# Mutations in an antibody Fv modelled against a cytokinin phosphoribohydrolase

Target, cytokinin riboside 5'-monophosphate phosphoribohydrolase from Muribaculaceae: MMRIAVYCSSRDHLAPQYENAATALGQWIGSHGYTMVYGGVKSGLMHTVAQAAHESGGKLLGVVPARFVERTDPLVDRVINCHDLGDRKTIMMDNADLFVVLPGGLGTIDEWISTLSQLIVNDGDRRSIVVVNIDGIYDHQLAQLEATAHSVFARGKHIDMSIAVDNIEEMNVQLEKVSNDYEK

Starting Fv: VH: EVQLVESGGGVVQPGGSLRLSCVASGFTFRSHNMNWVRQAPGKGLEWVAFVIQYLGIQYYAESVRGRFTISRDDSKNTVFLQMDSLRPEDTAIYYCAKNASTQDRGLSTFIFQHWGQGTLVTVSS VL: QSALTQPASVSGSPGQSITISCTGTSSDVGDLDYVSWYRQHPGEAPKAIIFDVSKRPSGISNRFSGSKFGNTASLTISGLQAEDEADYYCAAHDPETGWLFGGGTKVTVL

The predicted pose of the binder on its target:
């Protein structure tokens, strides 16, 4: 069935609204019986979304770099070990049908933009990225992507792939639309 | 249903000022680029300005740069055009236009997807 | 002055096909890979009929089609009908000047 890659913060002690978004995403993945593909380590929102997906009936595929093997989340059903953060991104992309960006920092943004760049280069790749923009944390990045689309450096297509949502309700609507299109 | 309703047009003397408003409904306003496009009597369409989603980055046609200011208030679903130092050649119907967003899958964010009915600005002595 | 050149008028008889051209005036003006087309009936606001060269928004008849060759985009109206009588504009984005519209083409149905 559908495989959902999740990019998010591994930091603990985040504000409740970020935790709530991660929980809601995990519940959506789990209630559909989908597989969640993630960084596979037990910390922060990464663990929060994994726990919600597991408790709701989803399957967990962890992609864990060699240096983090001892931190592998015990919730995972399957582990793919990788060499570093570079090939972790490639393996996550190769094992996903949809990408979801939860709140996070530089590492999360790196995963988002790396995925977007690869989707743009590969003609015919129609996979979507859903960007969960809680409290406008990604407003600058979203605006920069749009500004780039109107610059001499435009590839146009990257804007069509990053679906920005501002809250959990919008997230659920867009996830359901993408899920319905996948099954057709 | 998407609706765009322009207001604020009128008659003004050269050198004067006007502020146009466009109230939007039926879509998530802050995730869409918003535009002003004008049409002088008997002439074609001319893009005037747009304001980018989220942060409100502004872009202007050369003919209005330094005289017009576009802005948005996402809490009121409204885009504005402040027009200063008006000239007779600014006489036109001013349309508010919405681009598609990434939530409109299958559409480009470059399309002027929906247009209002316009508001007339006349600059004459 | 527009950097996108359209013929001032095009005419055809009911049932025929007509084509409207839209040509950039230099190699660096207007990105025709994202050209869009708008129809405007007298006294009305413009309406999008083609985007990204050849795609139609929902609700637009398949009698309207678009294409591009080199620095020229084309809008074709097949099965010409009385209601197709209108002004038609192409539009393209240019990084230096912003959005550019062609000068418009009046379509007359004979």

The site comprised helical residues from Asp139 to His150, a loop around Arg155, a strand through Ser162 and Ala164, and the helix bearing Glu170 and Asp181. Binder residues are prefixed H: (heavy) or L: (light), and target residues have no prefix. Numbering is sequential along each chain, not by an antibody scheme. All structures and binding effects described here were computed, and none was measured.

## The heavy-chain loops and their flanks

Step 1 introduced H:Tyr59→Phe in CDR-H2, where the tyrosine grazed Ala147. Against the starting Fv, the first working design, it was predicted to be harmless. Phenylalanine made no lasting contact, suggesting that the hydroxyl had contributed little.

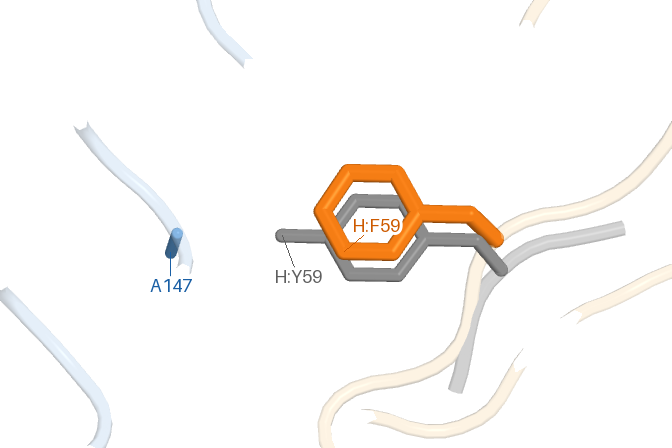
H:Tyr59→Phe near Ala147, with the old side chain gray, the new one orange and target residues blue. The close-ups each come from a single predicted structure, whose polar contacts are dashed; only those that persist from model to model count as bonds in the text.

In CDR-H3, step 2 tested H:Gln103→Asn. The glutamine had hydrogen-bonded to the Ala164 backbone and rested against Gln174. The mutation was predicted to be tolerated. Asparagine kept the Ala164 bond and reached Gln174 through its own backbone, so the shorter amide apparently sufficed.

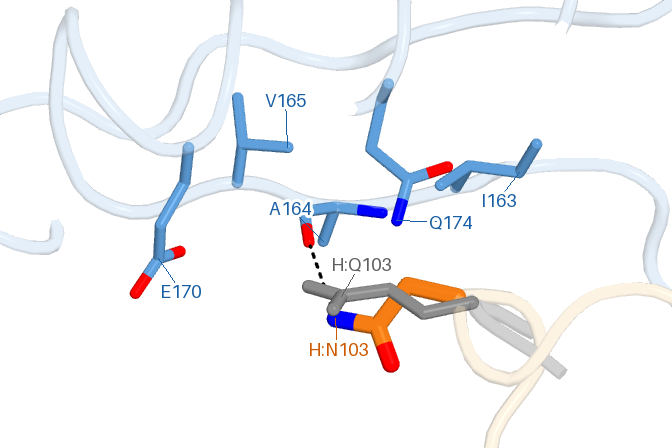
H:Gln103→Asn beside Ala164, Glu170 and Gln174.

Step 3 combined H:Leu55→Ala + H:Ile57→Val + H:Tyr59→Thr + L:Tyr34→Arg. The leucine had lain against Asp139, His140 and Ala143, H:Ile57 and H:Tyr59 had skimmed Ala143 and Ala147 respectively, and L:Tyr34 had covered Gly156. No net change was predicted. The smaller CDR-H2 residues largely withdrew, while L:Arg34 bonded to the Gly156 backbone and formed a salt bridge with Asp160. Gains and losses may have cancelled.

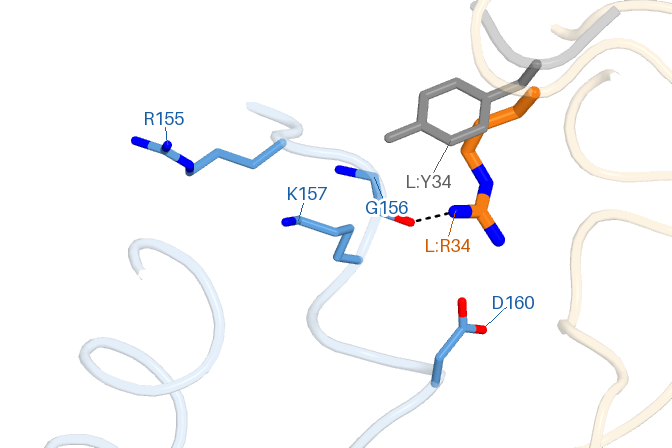
L:Tyr34→Arg with Arg155, Gly156, Lys157 and Asp160.

H:Phe50→Pro, step 4, replaced a ring stacked against His150. This was predicted to be severely damaging, and the variant could not be placed reliably on the target. Proline removes both the ring and a backbone NH, so it may have disturbed the strand leading into CDR-H2 as well as the contact.

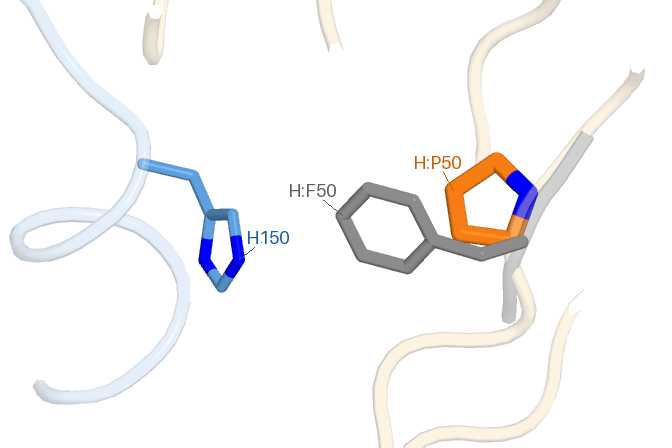
H:Phe50→Pro near His150, with the variant laid onto the earlier pose.

Step 5 made H:Thr102→Lys, where threonine had contacted Ser162 and hydrogen-bonded to its backbone. The prediction was neutral. Lysine lost that bond but paired with Glu146 and lay along Ile159, Asp160, Ser162 and Ile163, which plausibly compensated.

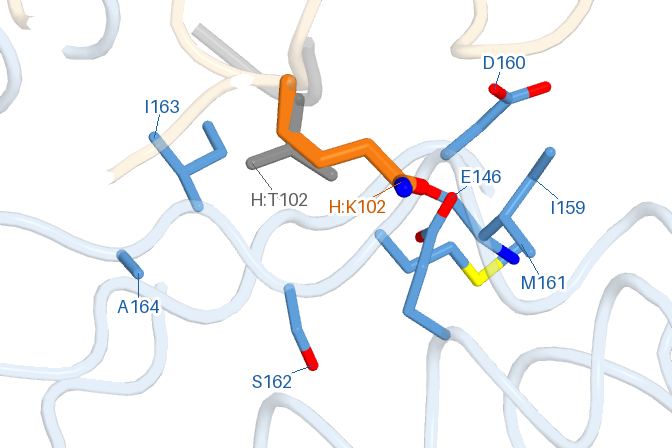
H:Thr102→Lys with Glu146 and the stretch from Ile159 to Ala164.

Step 6, H:Tyr59→Trp, enlarged the ring at the edge of Ala147. It was predicted to be harmless. Tryptophan settled against Ala147, but H:Arg105 lost hold of Lys177, and the added packing brought no evident benefit.

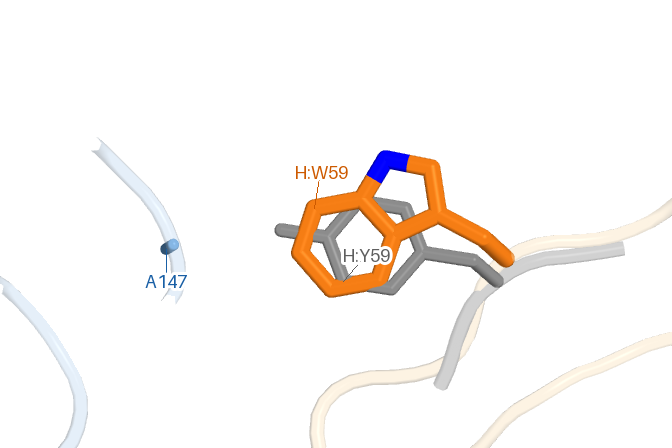
H:Tyr59→Trp beside Ala147.

Step 7 placed H:Ser31→His in CDR-H1, where serine had no stable partner. The mutation was predicted to be helpful, and the variant became the working design. Histidine hydrogen-bonded to Asp166 and Glu170. Its longer side chain probably brought a donor within reach of carboxylates that serine could not engage.

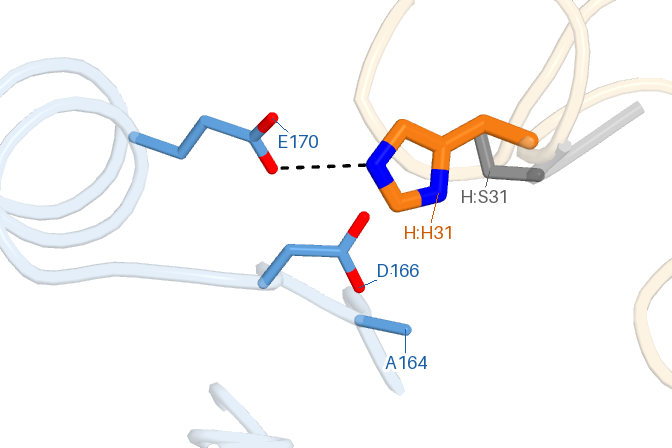
H:Ser31→His with Ala164, Asp166 and Glu170.

Step 8 was H:Thr102→Ser. In the new working design, threonine bonded to the backbones of Ser162 and Ala164 and packed against Ser162 and Ile163. Removing its methyl group was predicted to be tolerated, though the mutation was not kept at this stage. Both hydrogen bonds survived, suggesting that the methyl was dispensable.

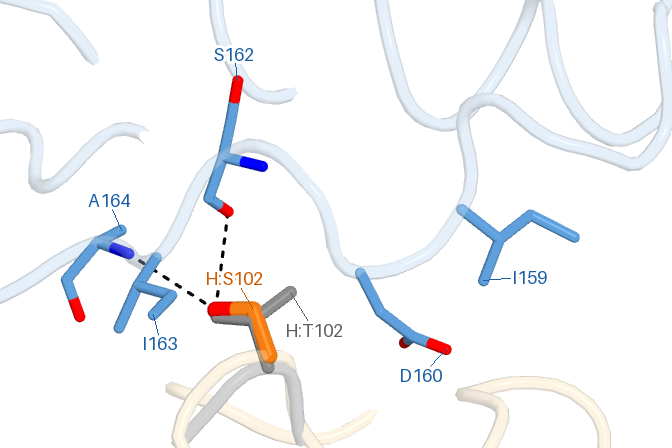
H:Thr102→Ser beside Ser162, Ile163 and Ala164.

## The Glu146 and Asp160 region and the light-chain edge

Step 9 joined H:Gln53→Arg + H:Thr102→Ser + H:Thr109→Ser + L:Asp31→Arg. H:Gln53 had only brushed Glu146, H:Thr102 had held the Ser162 strand, H:Thr109 had hydrogen-bonded to Asp160, and L:Asp31 had lacked a steady contact. The set was predicted to be advantageous and was carried forward whole.

H:Arg53 formed a salt bridge with Glu146, and L:Arg31 bonded to the backbones of Ser151 and Ala154. H:Ser102 kept the Ser162 bond, while H:Ser109 kept the Asp160 bonds and touched Ile159. Added positive charge plausibly suited this acid-rich site, but no single mutation could be credited.

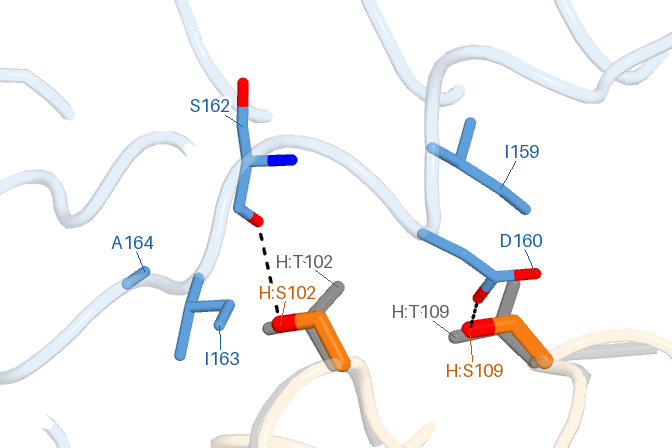
H:Thr102→Ser + H:Thr109→Ser with Ile159, Asp160, Ser162, Ile163 and Ala164.

H:Tyr54→Trp, step 10, altered a ring that leaned on Asp139 and Leu142. It was predicted to be harmful. Tryptophan retained both partners, but H:Ile52 left Ala143, H:Phe110 left His150, and H:Gln103 lost its bond to Gln174. The larger ring may have shifted the binder's seating.

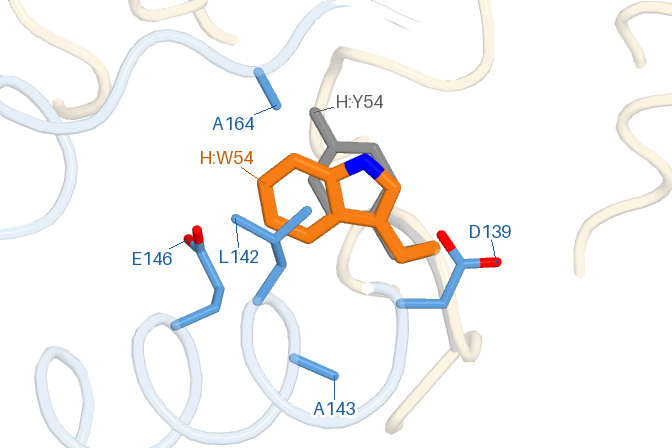
H:Tyr54→Trp with Asp139, Leu142, Ala143 and Glu146.

Step 11 made L:His93→Tyr in CDR-L3, where histidine both touched and hydrogen-bonded to His150. The exchange was predicted to be harmless. Tyrosine preserved the packing and bonded to the His150 backbone, so either polar ring seemed adequate.

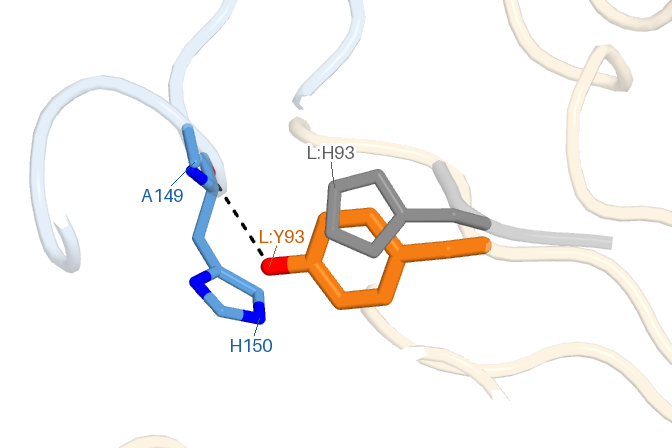
L:His93→Tyr beside Ala149 and His150.

In step 12, L:Asp33→Glu lengthened a CDR-L1 residue that formed a salt bridge with Arg155. Predicted binding was essentially unchanged. Glutamate made only glancing contact with Arg155, implying that this bridge contributed little.

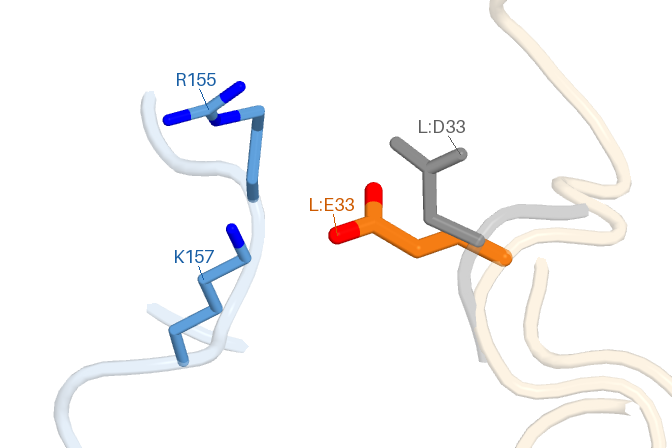
L:Asp33→Glu near Arg155 and Lys157.

Step 13 introduced H:Ser102→Met. The serine had bonded to the Ser162 backbone and sat against Asp160 and Ile163. This mutation was predicted to be damaging. Methionine kept the packing but lost the bond, and H:Arg105 came close to the like-charged Lys184. Lysine had also given up this bond in step 5 but had gained a salt bridge, so the likely problem was losing a polar interaction without replacing it.

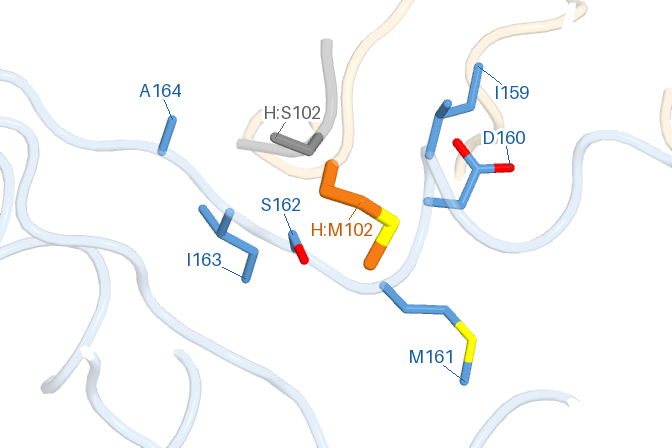
H:Ser102→Met along the stretch from Ile159 to Ala164.

L:Gly30→Lys, step 14, changed a CDR-L1 position with no regular target contact. The predicted effect was negligible. Lysine found no partner either, probably because it lay too far from the target.

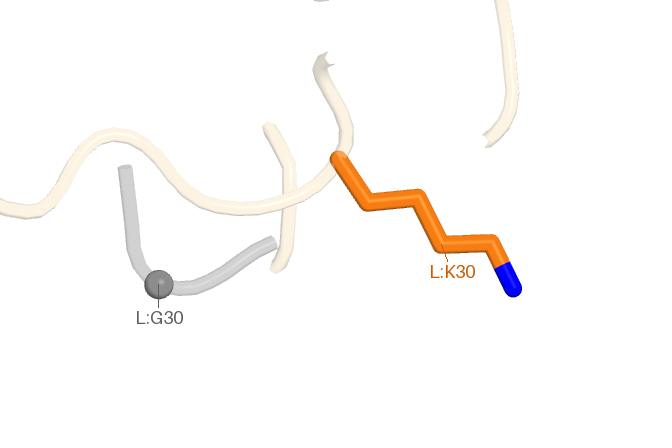
L:Gly30→Lys, with the old binder laid onto the new pose and no target residue close enough to draw.

## CDR-H2 and the Asp139–His150 helix

Step 15 combined H:Tyr54→Gln + H:Leu55→Asp + H:Tyr59→Gln + H:Ser109→Arg. H:Tyr54 and H:Leu55 had together covered Asp139, His140, Leu142 and Ala143, H:Tyr59 had by now come to rest on His150, and H:Ser109 had engaged Ile159 and Asp160. The combination was predicted to be strongly harmful.

H:Gln54 retained only Asp139, H:Asp55 only His140, and H:Gln59 scarcely reached His150. H:Arg109 formed salt bridges with Glu146 and Asp160, yet these did not rescue the variant. Reduced nonpolar packing and a new carboxylate near Asp139 were plausible causes, though the mutations were not separated.

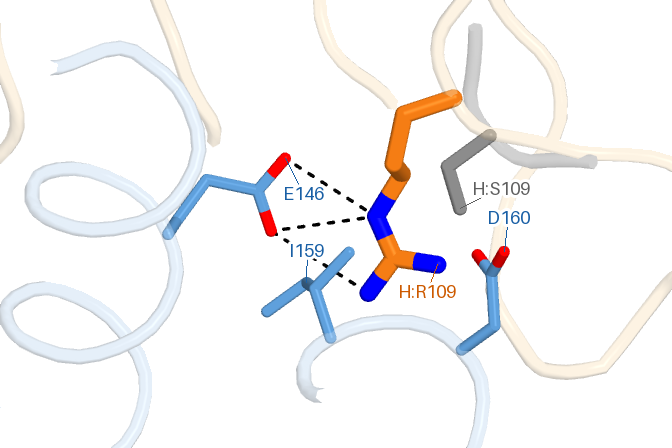
H:Ser109→Arg with Glu146, Ile159 and Asp160.

Step 16 tested H:Ile57→Val alone, at a residue then making no persistent contact. It was predicted to be tolerated. Valine also stayed clear of the target, consistent with a peripheral position.

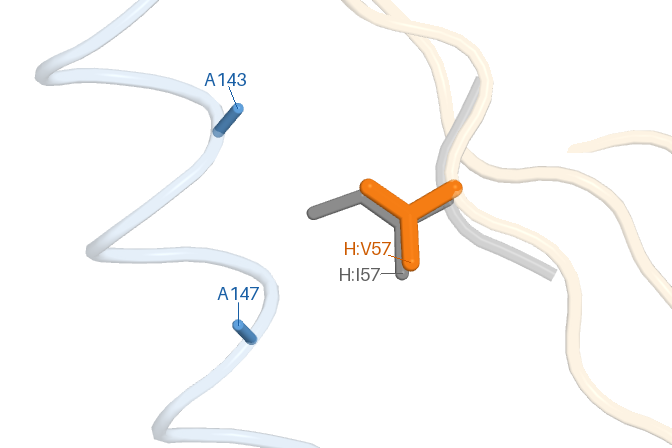
H:Ile57→Val near Ala143 and Ala147.

Step 17 made H:Ile52→Thr, where isoleucine had pressed against Ala143 and Glu146. The mutation was predicted to be helpful and entered the working design. Threonine kept only the Glu146 contact. A smaller, polar residue may be more comfortable beside that carboxylate, but no new hydrogen bond appeared, and the contacts did not explain the gain.

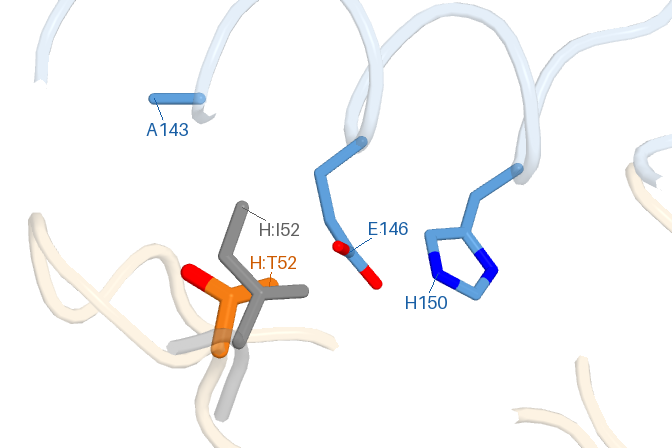
H:Ile52→Thr with Ala143, Glu146 and His150.

## The resulting interface

The best design overall carried H:Ser31→His + H:Ile52→Thr + H:Gln53→Arg + H:Thr102→Ser + H:Thr109→Ser + L:Asp31→Arg. It was predicted to be far better than the starting Fv, with a confidently modelled interface, although the L:Arg31 backbone contacts did not persist in that model.

Final Fv: VH: EVQLVESGGGVVQPGGSLRLSCVASGFTFRHHNMNWVRQAPGKGLEWVAFVTRYLGIQYYAESVRGRFTISRDDSKNTVFLQMDSLRPEDTAIYYCAKNASSQDRGLSSFIFQHWGQGTLVTVSS VL: QSALTQPASVSGSPGQSITISCTGTSSDVGRLDYVSWYRQHPGEAPKAIIFDVSKRPSGISNRFSGSKFGNTASLTISGLQAEDEADYYCAAHDPETGWLFGGGTKVTVL

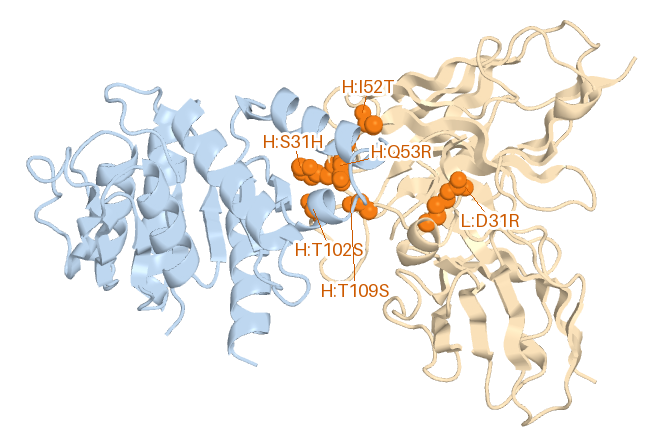
The final complex, with the target pale blue, the binder pale orange and side chains that differ from the start as orange spheres.

The predictions favored hydrogen-bond donors and positive charge facing the target's carboxylates: histidine at H:31 for Asp166 and Glu170 and, as part of a group, arginine at H:53 for Glu146. H:Arg30, paired with Asp139 and Asp166, and H:Arg105, paired with Asp181, fitted this pattern but were never mutated. Small hydroxyl residues suited H:52 beside Glu146, H:102 at the Ser162 backbone and H:109 at Asp160, while either amide served at H:103.

The favored packing came from H:Phe50, H:Phe110 and a polar ring at L:93 around His150, and from H:Tyr54 and H:Leu55 over the Asp139–Ala143 stretch. H:57, H:59, L:30 and L:33 accepted the single mutations tried without benefit. The predictions argued against proline at H:50, tryptophan at H:54 and methionine at H:102, and against a combination that traded CDR-H2 packing for polar and acidic residues, even when it added salt bridges elsewhere.